# Mutating a nanobody against a Ruminococcus RNA-binding protein

The target was an RNA-binding protein from Ruminococcus sp., or possibly one domain of it: MKTAVNVSKGLIVRATAGRESGRLFVITETENQYCMIADGKSRKLSSPKRKNPRHLQFTEKCVDLNNMTDRKLKKILSQYSEELT

The starting nanobody, numbered sequentially along its chain, was: QVQLVESGGGLVQPGGSLRLSCAASGSISSVINSGWYRQAPGKQRELVAHINSDGITNYADSVKGRFTISRDNAKNTVYLQMNSLKPEDTAVYYCNELTYDSSKGSYYGGGFYISWGQGTQVTVSS

This is the structural model for those sequences.
Amino acid sequence: MKTAVNVSKGLIVRATAGRESGRLFVITETENQYCMIADGKSRKLSSPKRKNPRHLQFTEKCVDLNNMTDRKLKKILSQYSEELT
Amino acid sequence: QVQLVESGGGLVQPGGSLRLSCAASGSISSVINSGWYRQAPGKQRELVAHINSDGITNYADSVKGRFTISRDNAKNTVYLQMNSLKPEDTAVYYCNELTYDSSKGSYYGGGFYISWGQGTQVTVSS
Repeated sequence: MKTAVNVSKGLIVRATAGRESGRLFVITETENQYCMIADGKSRKLSSPKRKNPRHLQFTEKCVDLNNMTDRKLKKILSQYSEELT
Repeated sequence: QVQLVESGGGLVQPGGSLRLSCAASGSISSVINSGWYRQAPGKQRELVAHINSDGITNYADSVKGRFTISRDNAKNTVYLQMNSLKPEDTAVYYCNELTYDSSKGSYYGGGFYISWGQGTQVTVSS
């Protein structure tokens, strides 16, 4: 894990600021200097939120977003969150 | 590209202290944030501490009040001061950094890069 990896869609992140601080999301897209994030709950895949990456903690875990649904994503993130605690 | 090297791990008795360092080298672009993570045998890697470019920090509940993350931008080094160590803190500790390279601002990836170190072992045992 010494090599820099370009940030890609599906990467699990945790918000570190704002109302969503502490909550988990996946990156759905990166654009210029911002990331789009979704959790299948308050930020659905069809309506992701634009977030400044300085307010995100990045993990090593990536989710395959092909054929992903809000219900599946919500479940995946919930399970991941439980495994961290 | 950026390379991260952790150091400062070792064997220490409960109640002891260690200071981990994460030195960054290579072509260092704008550092957005840095973090320390740990992974104990049989468990998933978990966040320990995080610091962004504004100096705002976040900690796992299990380490609040005992661990302090800091960054020395002149040395491109991130530190984790670990005090009041417990056997539960035994793990391999990894650092990471999120950087932005504007020369790579393509639609996919957007010029953002994650770098991870190889890890340093911390063992807390009497």

Every structure and binding outcome described here was computed rather than measured.

## Round 1: L98I

L98I altered CDR3 of the starting binder, whose contacts were unknown because it could not be reliably placed on the target. Predicted binding was on par with this first incumbent's, and the mutation was dropped. I98 lay against target F58, without evident benefit.

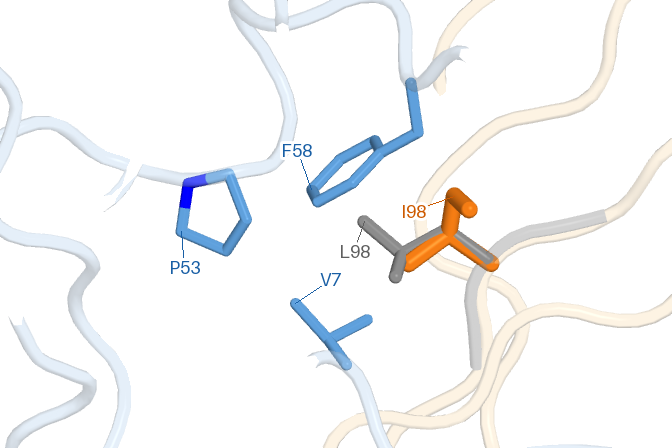
L98I near target V7, P53 and F58, with the old side chain gray, the new one orange and target residues blue. Only one of the repeated predictions is pictured each time, with dashes for its possible hydrogen bonds; only those that persist from model to model count as bonds in the text.

## Round 2: L98V and I114M

L98V and I114M both changed CDR3 residues with no established contacts. Predicted affinity was raised, and this variant became the incumbent. V98 met target F58, while M114 rested on F58 and T59 and formed a backbone-to-backbone hydrogen bond with target V5. Hydrophobic packing around F58 plausibly helped, though neither mutation could be credited separately.

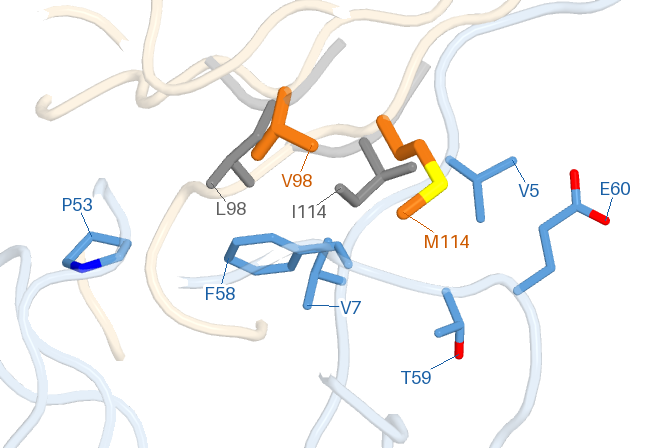
L98V and I114M among target V5, V7, F58 and T59.

## Round 3: Y108L

Y108L replaced a CDR3 tyrosine that grazed target N6. The modelled interaction kept its strength, and the incumbent stayed. L108 made no persistent contact, suggesting that the ring had contributed little.

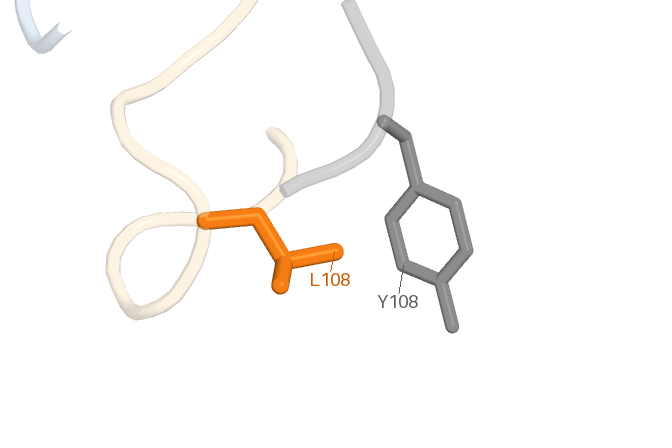
Y108L, with the old binder overlaid on the new pose and no target residue near enough to draw.

## Round 4: N58K

N58K added positive charge at a CDR2 position lacking stable target contacts. Predicted binding strength persisted, and the mutation was not kept. K58 approached target R14, a like charge, at no apparent cost in this setting.

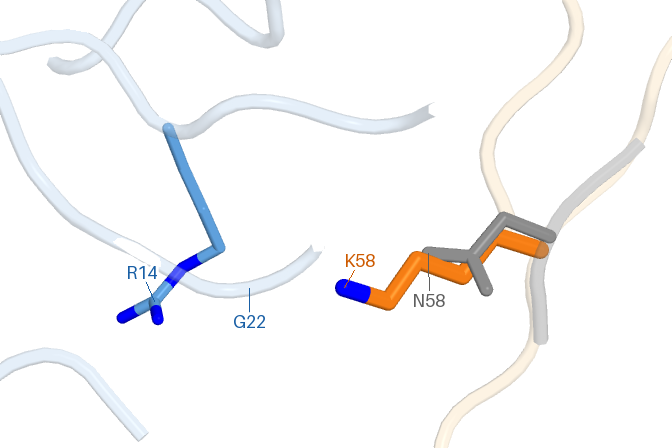
N58K near target R14 and G22.

## Round 5: Y100F

Y100F removed the hydroxyl from a CDR3 tyrosine that lay against target N32 and Q33 and hydrogen-bonded to the N32 backbone. The mutation was predicted to be neutral and was set aside. F100 lost the bond but retained the packing, while binder S115 gained contact with target A4. The ring seemed to matter more than its hydroxyl.

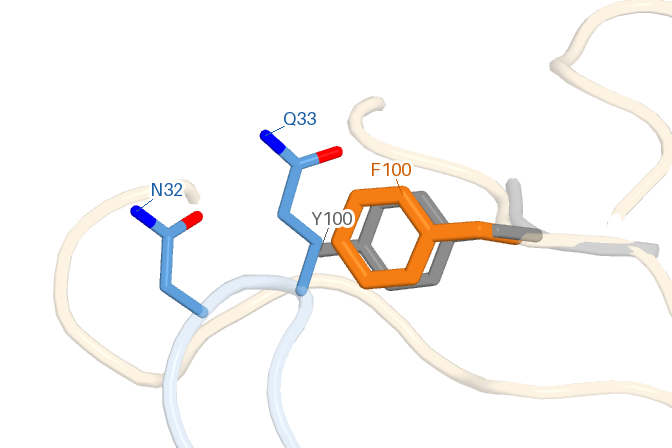
Y100F beside target N32 and Q33.

## Round 6: N52E and Y100V

N52E replaced a CDR2 asparagine hydrogen-bonded to the backbone of target R54, and Y100V removed the ring beside target N32 and Q33. Predicted affinity sank below the incumbent's, and both were discarded. No reliable pose emerged; losing either original interaction could have been responsible.

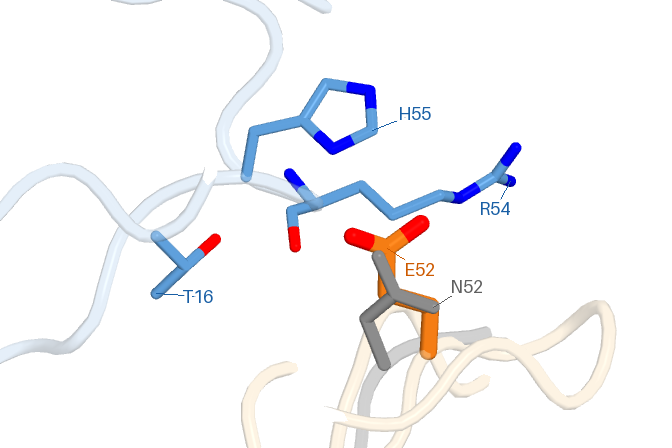
N52E near target T16, R54 and H55.

## Round 7: G109E and Y113R

In CDR3, G109E replaced a glycine skimming target N6, V7 and T30, and Y113R a tyrosine resting on target A4 and N6. Expected binding was on par with the incumbent's, so neither was retained. E109 remained marginal, whereas R113 lay along target A4 and V5 and hydrogen-bonded to N6. Arginine's long chain may have substituted for the ring, though new contacts elsewhere brought no net advantage.

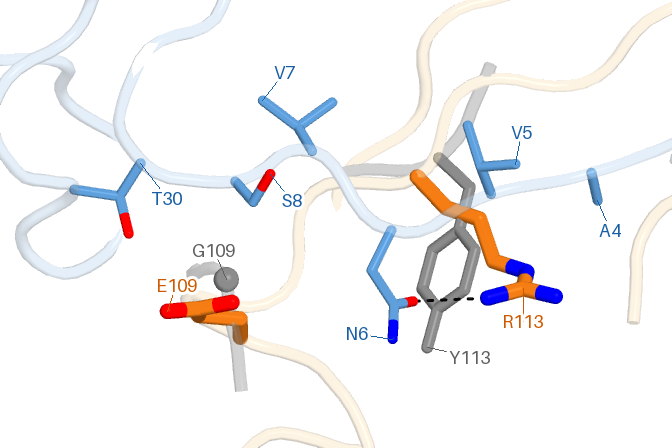
G109E and Y113R near target A4, V5, N6 and T30.

## Round 8: Y100Q and M114A

Y100Q removed the ring at target N32 and Q33, while M114A truncated the methionine that touched target F58 and T59 and paired with the V5 backbone. Predicted affinity was sharply lowered, and the incumbent stood. The variant lacked a dependable pose, perhaps because two packing side chains were lost together.

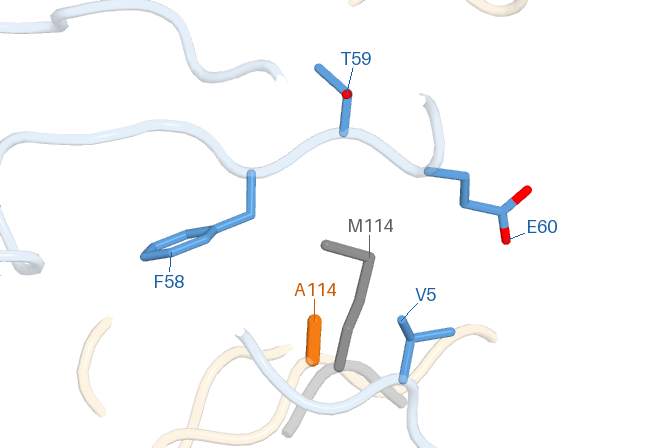
M114A near target V5, F58, T59 and E60.

## Round 9: S106Q and Y113F

S106Q enlarged a CDR3 serine brushing target T30, E31 and N32, and Y113F took the hydroxyl from the tyrosine on target A4 and N6. The modelled interaction lost strength, and both were dropped. Without a trustworthy pose, the cause remained unclear.

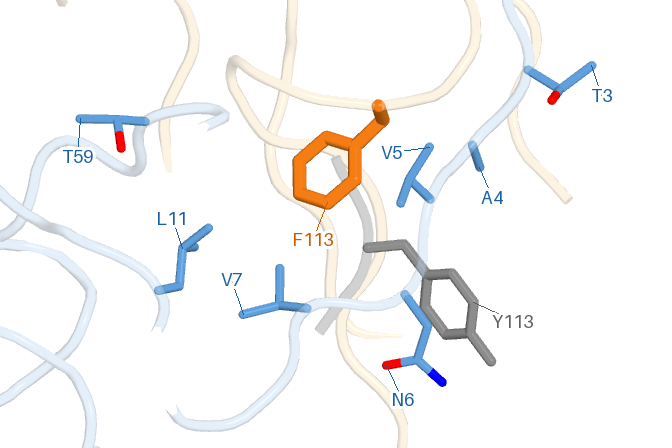
Y113F, overlaid on the earlier design's pose, near target A4, V5 and N6.

## Round 10: S106R and G110P

S106R changed the same lightly engaged serine, and G110P replaced a CDR3 glycine whose backbone hydrogen-bonded to target T30. Predicted binding strength persisted, leaving the incumbent in place. Neither new residue held a lasting contact. Proline cannot donate a backbone hydrogen bond, but the bond to T30 appeared dispensable here.

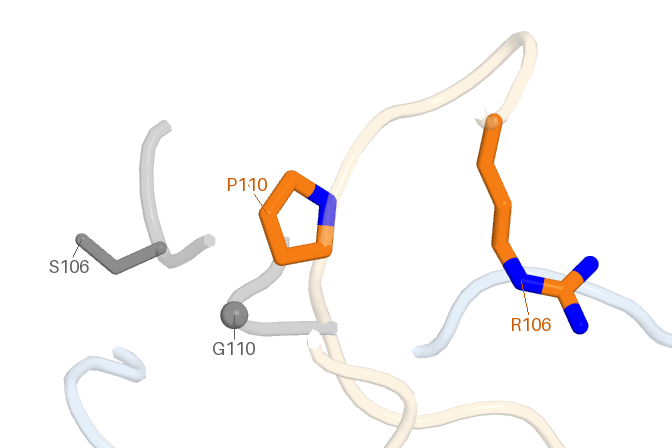
S106R and G110P, with the old binder overlaid on the new pose and no target residue near enough to draw.

## Round 11: Y100F and S106I

Y100F, at the contact with target N32 and Q33, was combined with S106I, at the serine bordering target T30 to N32. The pair was predicted to be strongly detrimental and was discarded. No reliable pose was found. Since Y100F alone had been neutral, the branched, hydrophobic I106 or the combination was the likelier cause.

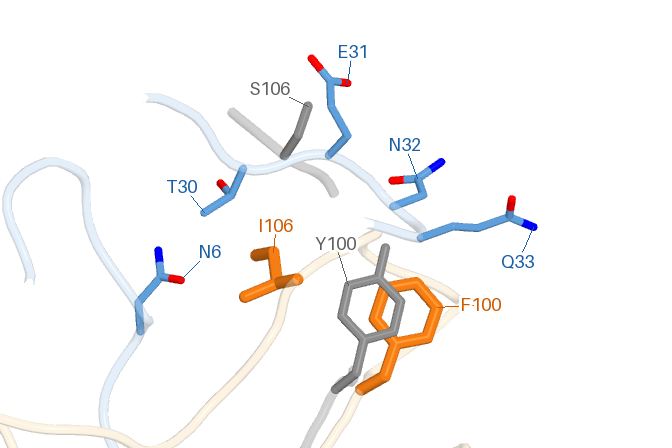
Y100F and S106I near target T30, E31, N32 and Q33.

## Round 12: V98L and S106G

V98L restored leucine where valine touched target F58, and S106G removed the side chain skirting target T30 to N32. Predicted affinity sank below the incumbent's, and neither was kept. The pose became uncertain; a poorer leucine fit or a more flexible loop might have explained this.

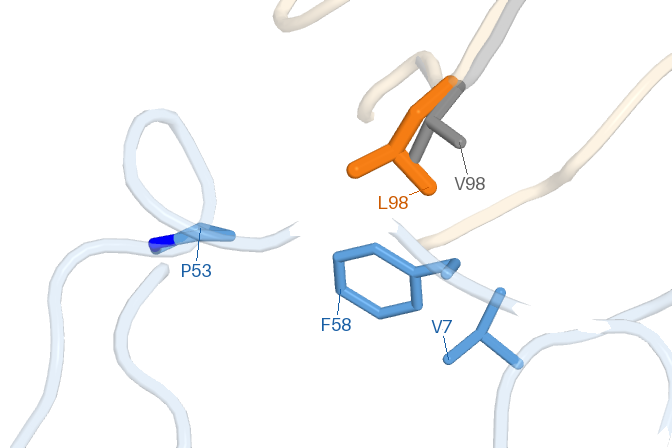
V98L near target V7, P53 and F58.

## Round 13: S53A and V98I

S53A changed a CDR2 serine that grazed target R54, and V98I enlarged the valine on target F58. Expected binding was stronger than the incumbent's, and both were carried forward. A53 settled against R54, while I98 maintained contact with F58. Either might have improved nonpolar packing, alanine against the arginine's aliphatic stem or isoleucine against the ring.

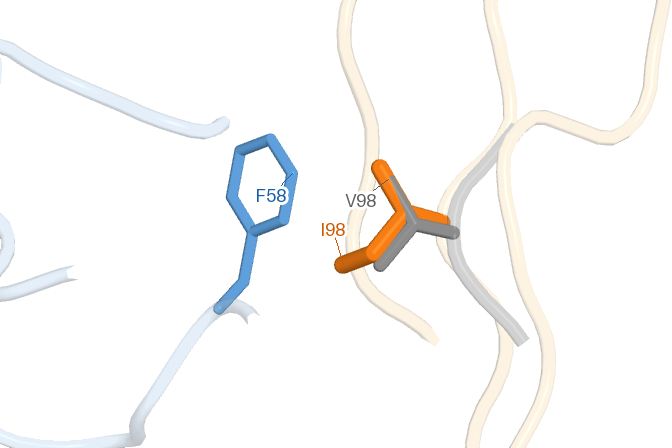
V98I beside target F58.

## Round 14: Y100S

Y100S shortened the tyrosine that packed against target N32 and Q33 and bonded to the N32 backbone. Predicted affinity was lowered, so tyrosine stayed. S100 lost steady contact, and binder Y113 left target A4. New contacts from binder Y37 and L47 to target Q57 apparently could not replace the ring.

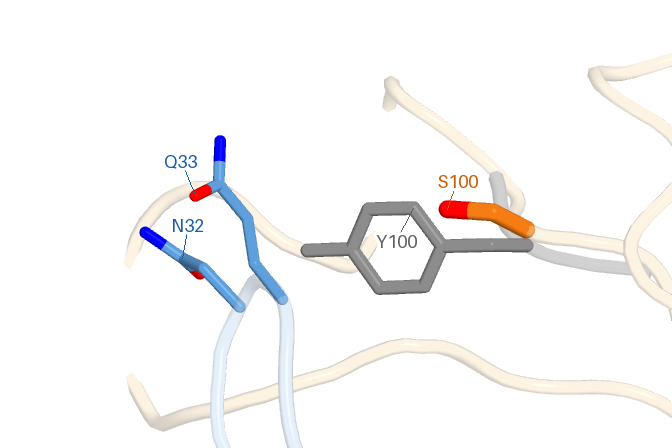
Y100S near target N32 and Q33.

## Round 15: N33Q

N33Q lengthened a CDR1 asparagine hydrogen-bonded to the backbone of target L56. The modelled interaction gained greatly in strength, making this variant the incumbent. Binder Q33 bonded instead to the backbone of target F58 and packed against that residue. Binder I32 shifted from target P53 and R54 onto F58, binder H50 hydrogen-bonded to target Q57, and binder Y37 met target E60. The extra methylene probably let the amide reach a better partner along this strand.

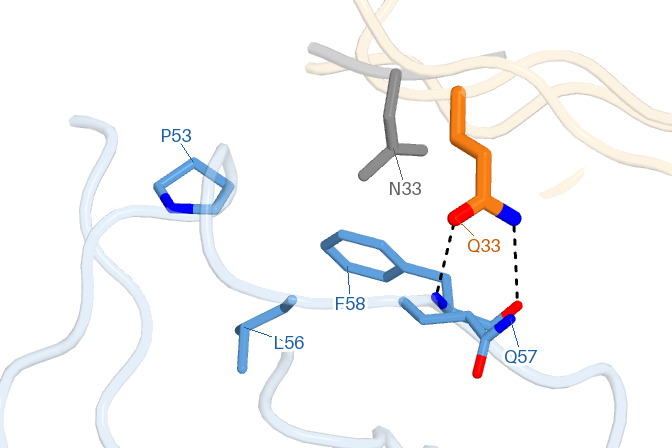
N33Q beside target P53, L56, Q57 and F58.

## Round 16: N58K and G105S

N58K replaced an asparagine now brushing target Q57, and G105S a CDR3 glycine without stable contacts. Predicted binding strength shrank, and both were dropped. K58 still only grazed Q57, and S105 stayed unengaged. Binder H50 lost its bond to target Q57, and Y100 its hold on target N32. These indirect losses may have outweighed new backbone bonds from binder Y108 and G109 to target N6 and T30.

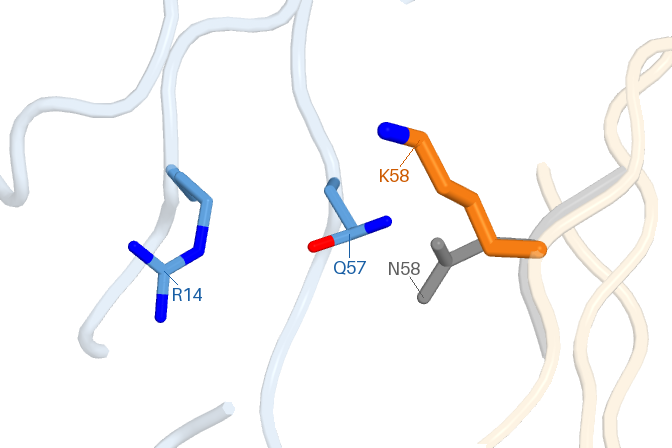
N58K near target R14 and Q57.

## Round 17: N58K and S102D

N58K, again beside target Q57, was paired with S102D, at a CDR3 serine making no regular contact. The pair was predicted to be strongly detrimental, and the incumbent stood. K58 packed against Q57 near target R14, while D102 remained unengaged. Binder F112 lost contact with target S8 and F58, and M114 with target V7. Disturbance of CDR3 seemed plausible; repulsion alone was an insufficient explanation, since K58 had neared R14 harmlessly in round 4.

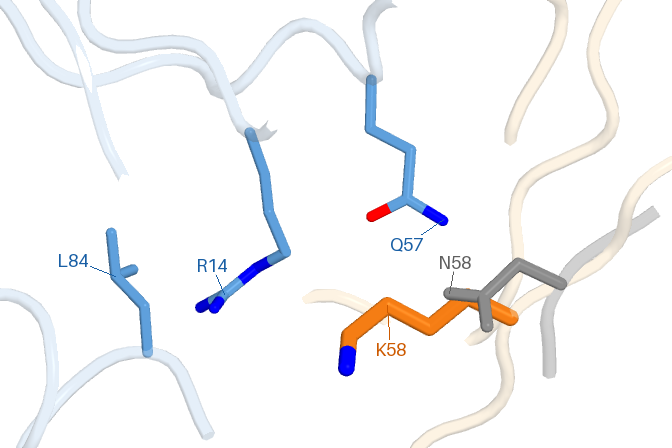
N58K near target R14, Q57 and L84.

## Round 18: Y100E

Y100E put a carboxylate in place of the tyrosine engaging target N32 and Q33. Predicted affinity sank below the incumbent's, and the mutation was discarded. E100 only skimmed target Q33, again suggesting that this site needed an aromatic ring.

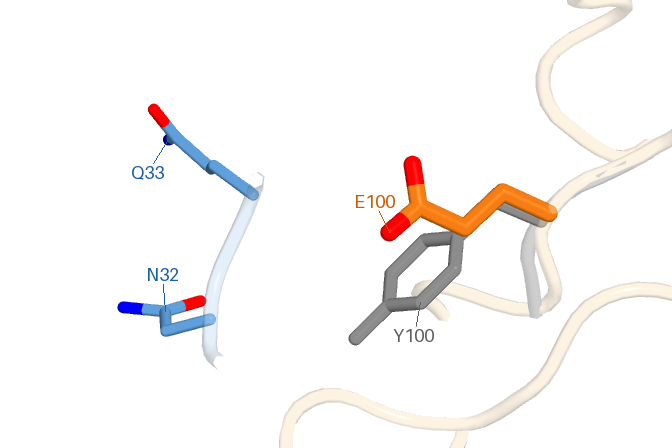
Y100E near target N32 and Q33.

## The final design and the target's preferences

The best design came from round 15. It carried N33Q, S53A, L98I and I114M and was predicted to bind far more strongly than the start, with a confidently modelled interface.

Its sequence was: QVQLVESGGGLVQPGGSLRLSCAASGSISSVIQSGWYRQAPGKQRELVAHINADGITNYADSVKGRFTISRDNAKNTVYLQMNSLKPEDTAVYYCNEITYDSSKGSYYGGGFYMSWGQGTQVTVSS

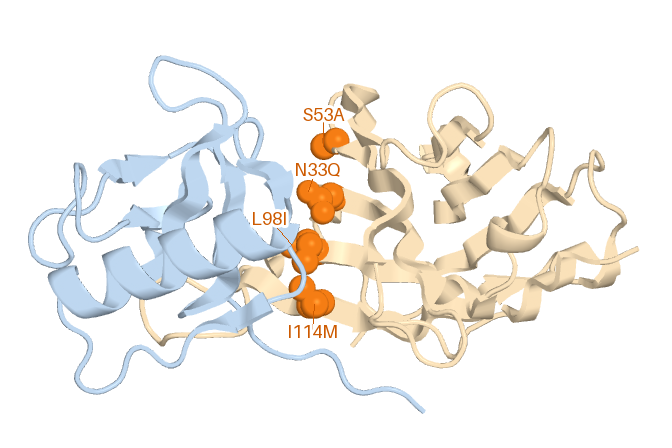
The final complex, with the target pale blue, the binder pale orange and side chains differing from the start as orange spheres.

The predictions favored surrounding target F58 with binder I32, Q33, I98 and F112. Glutamine at binder position 33, long enough to bond to the F58 backbone, gave the clearest single gain. Branched hydrophobic residues at 98 and methionine at 114 featured in improved designs, though their benefits were never isolated. Binder position 100 favored an aromatic ring against target N32 and Q33.

In the final model, binder F112 and M114 paired with the backbone of target V7 and V5, while Y113 lay along target A4 to N6. Binder H50 hydrogen-bonded to target Q57, and binder D54 and R45 formed salt bridges with target R54 and E60, respectively. These contacts were not tested individually.

The predictions argued against serine or glutamate at binder position 100 and, less directly, against truncating M114. They also suggested caution at binder positions 102, 105 and 106, where most paired mutations weakened predicted binding although the original residues made little or no target contact.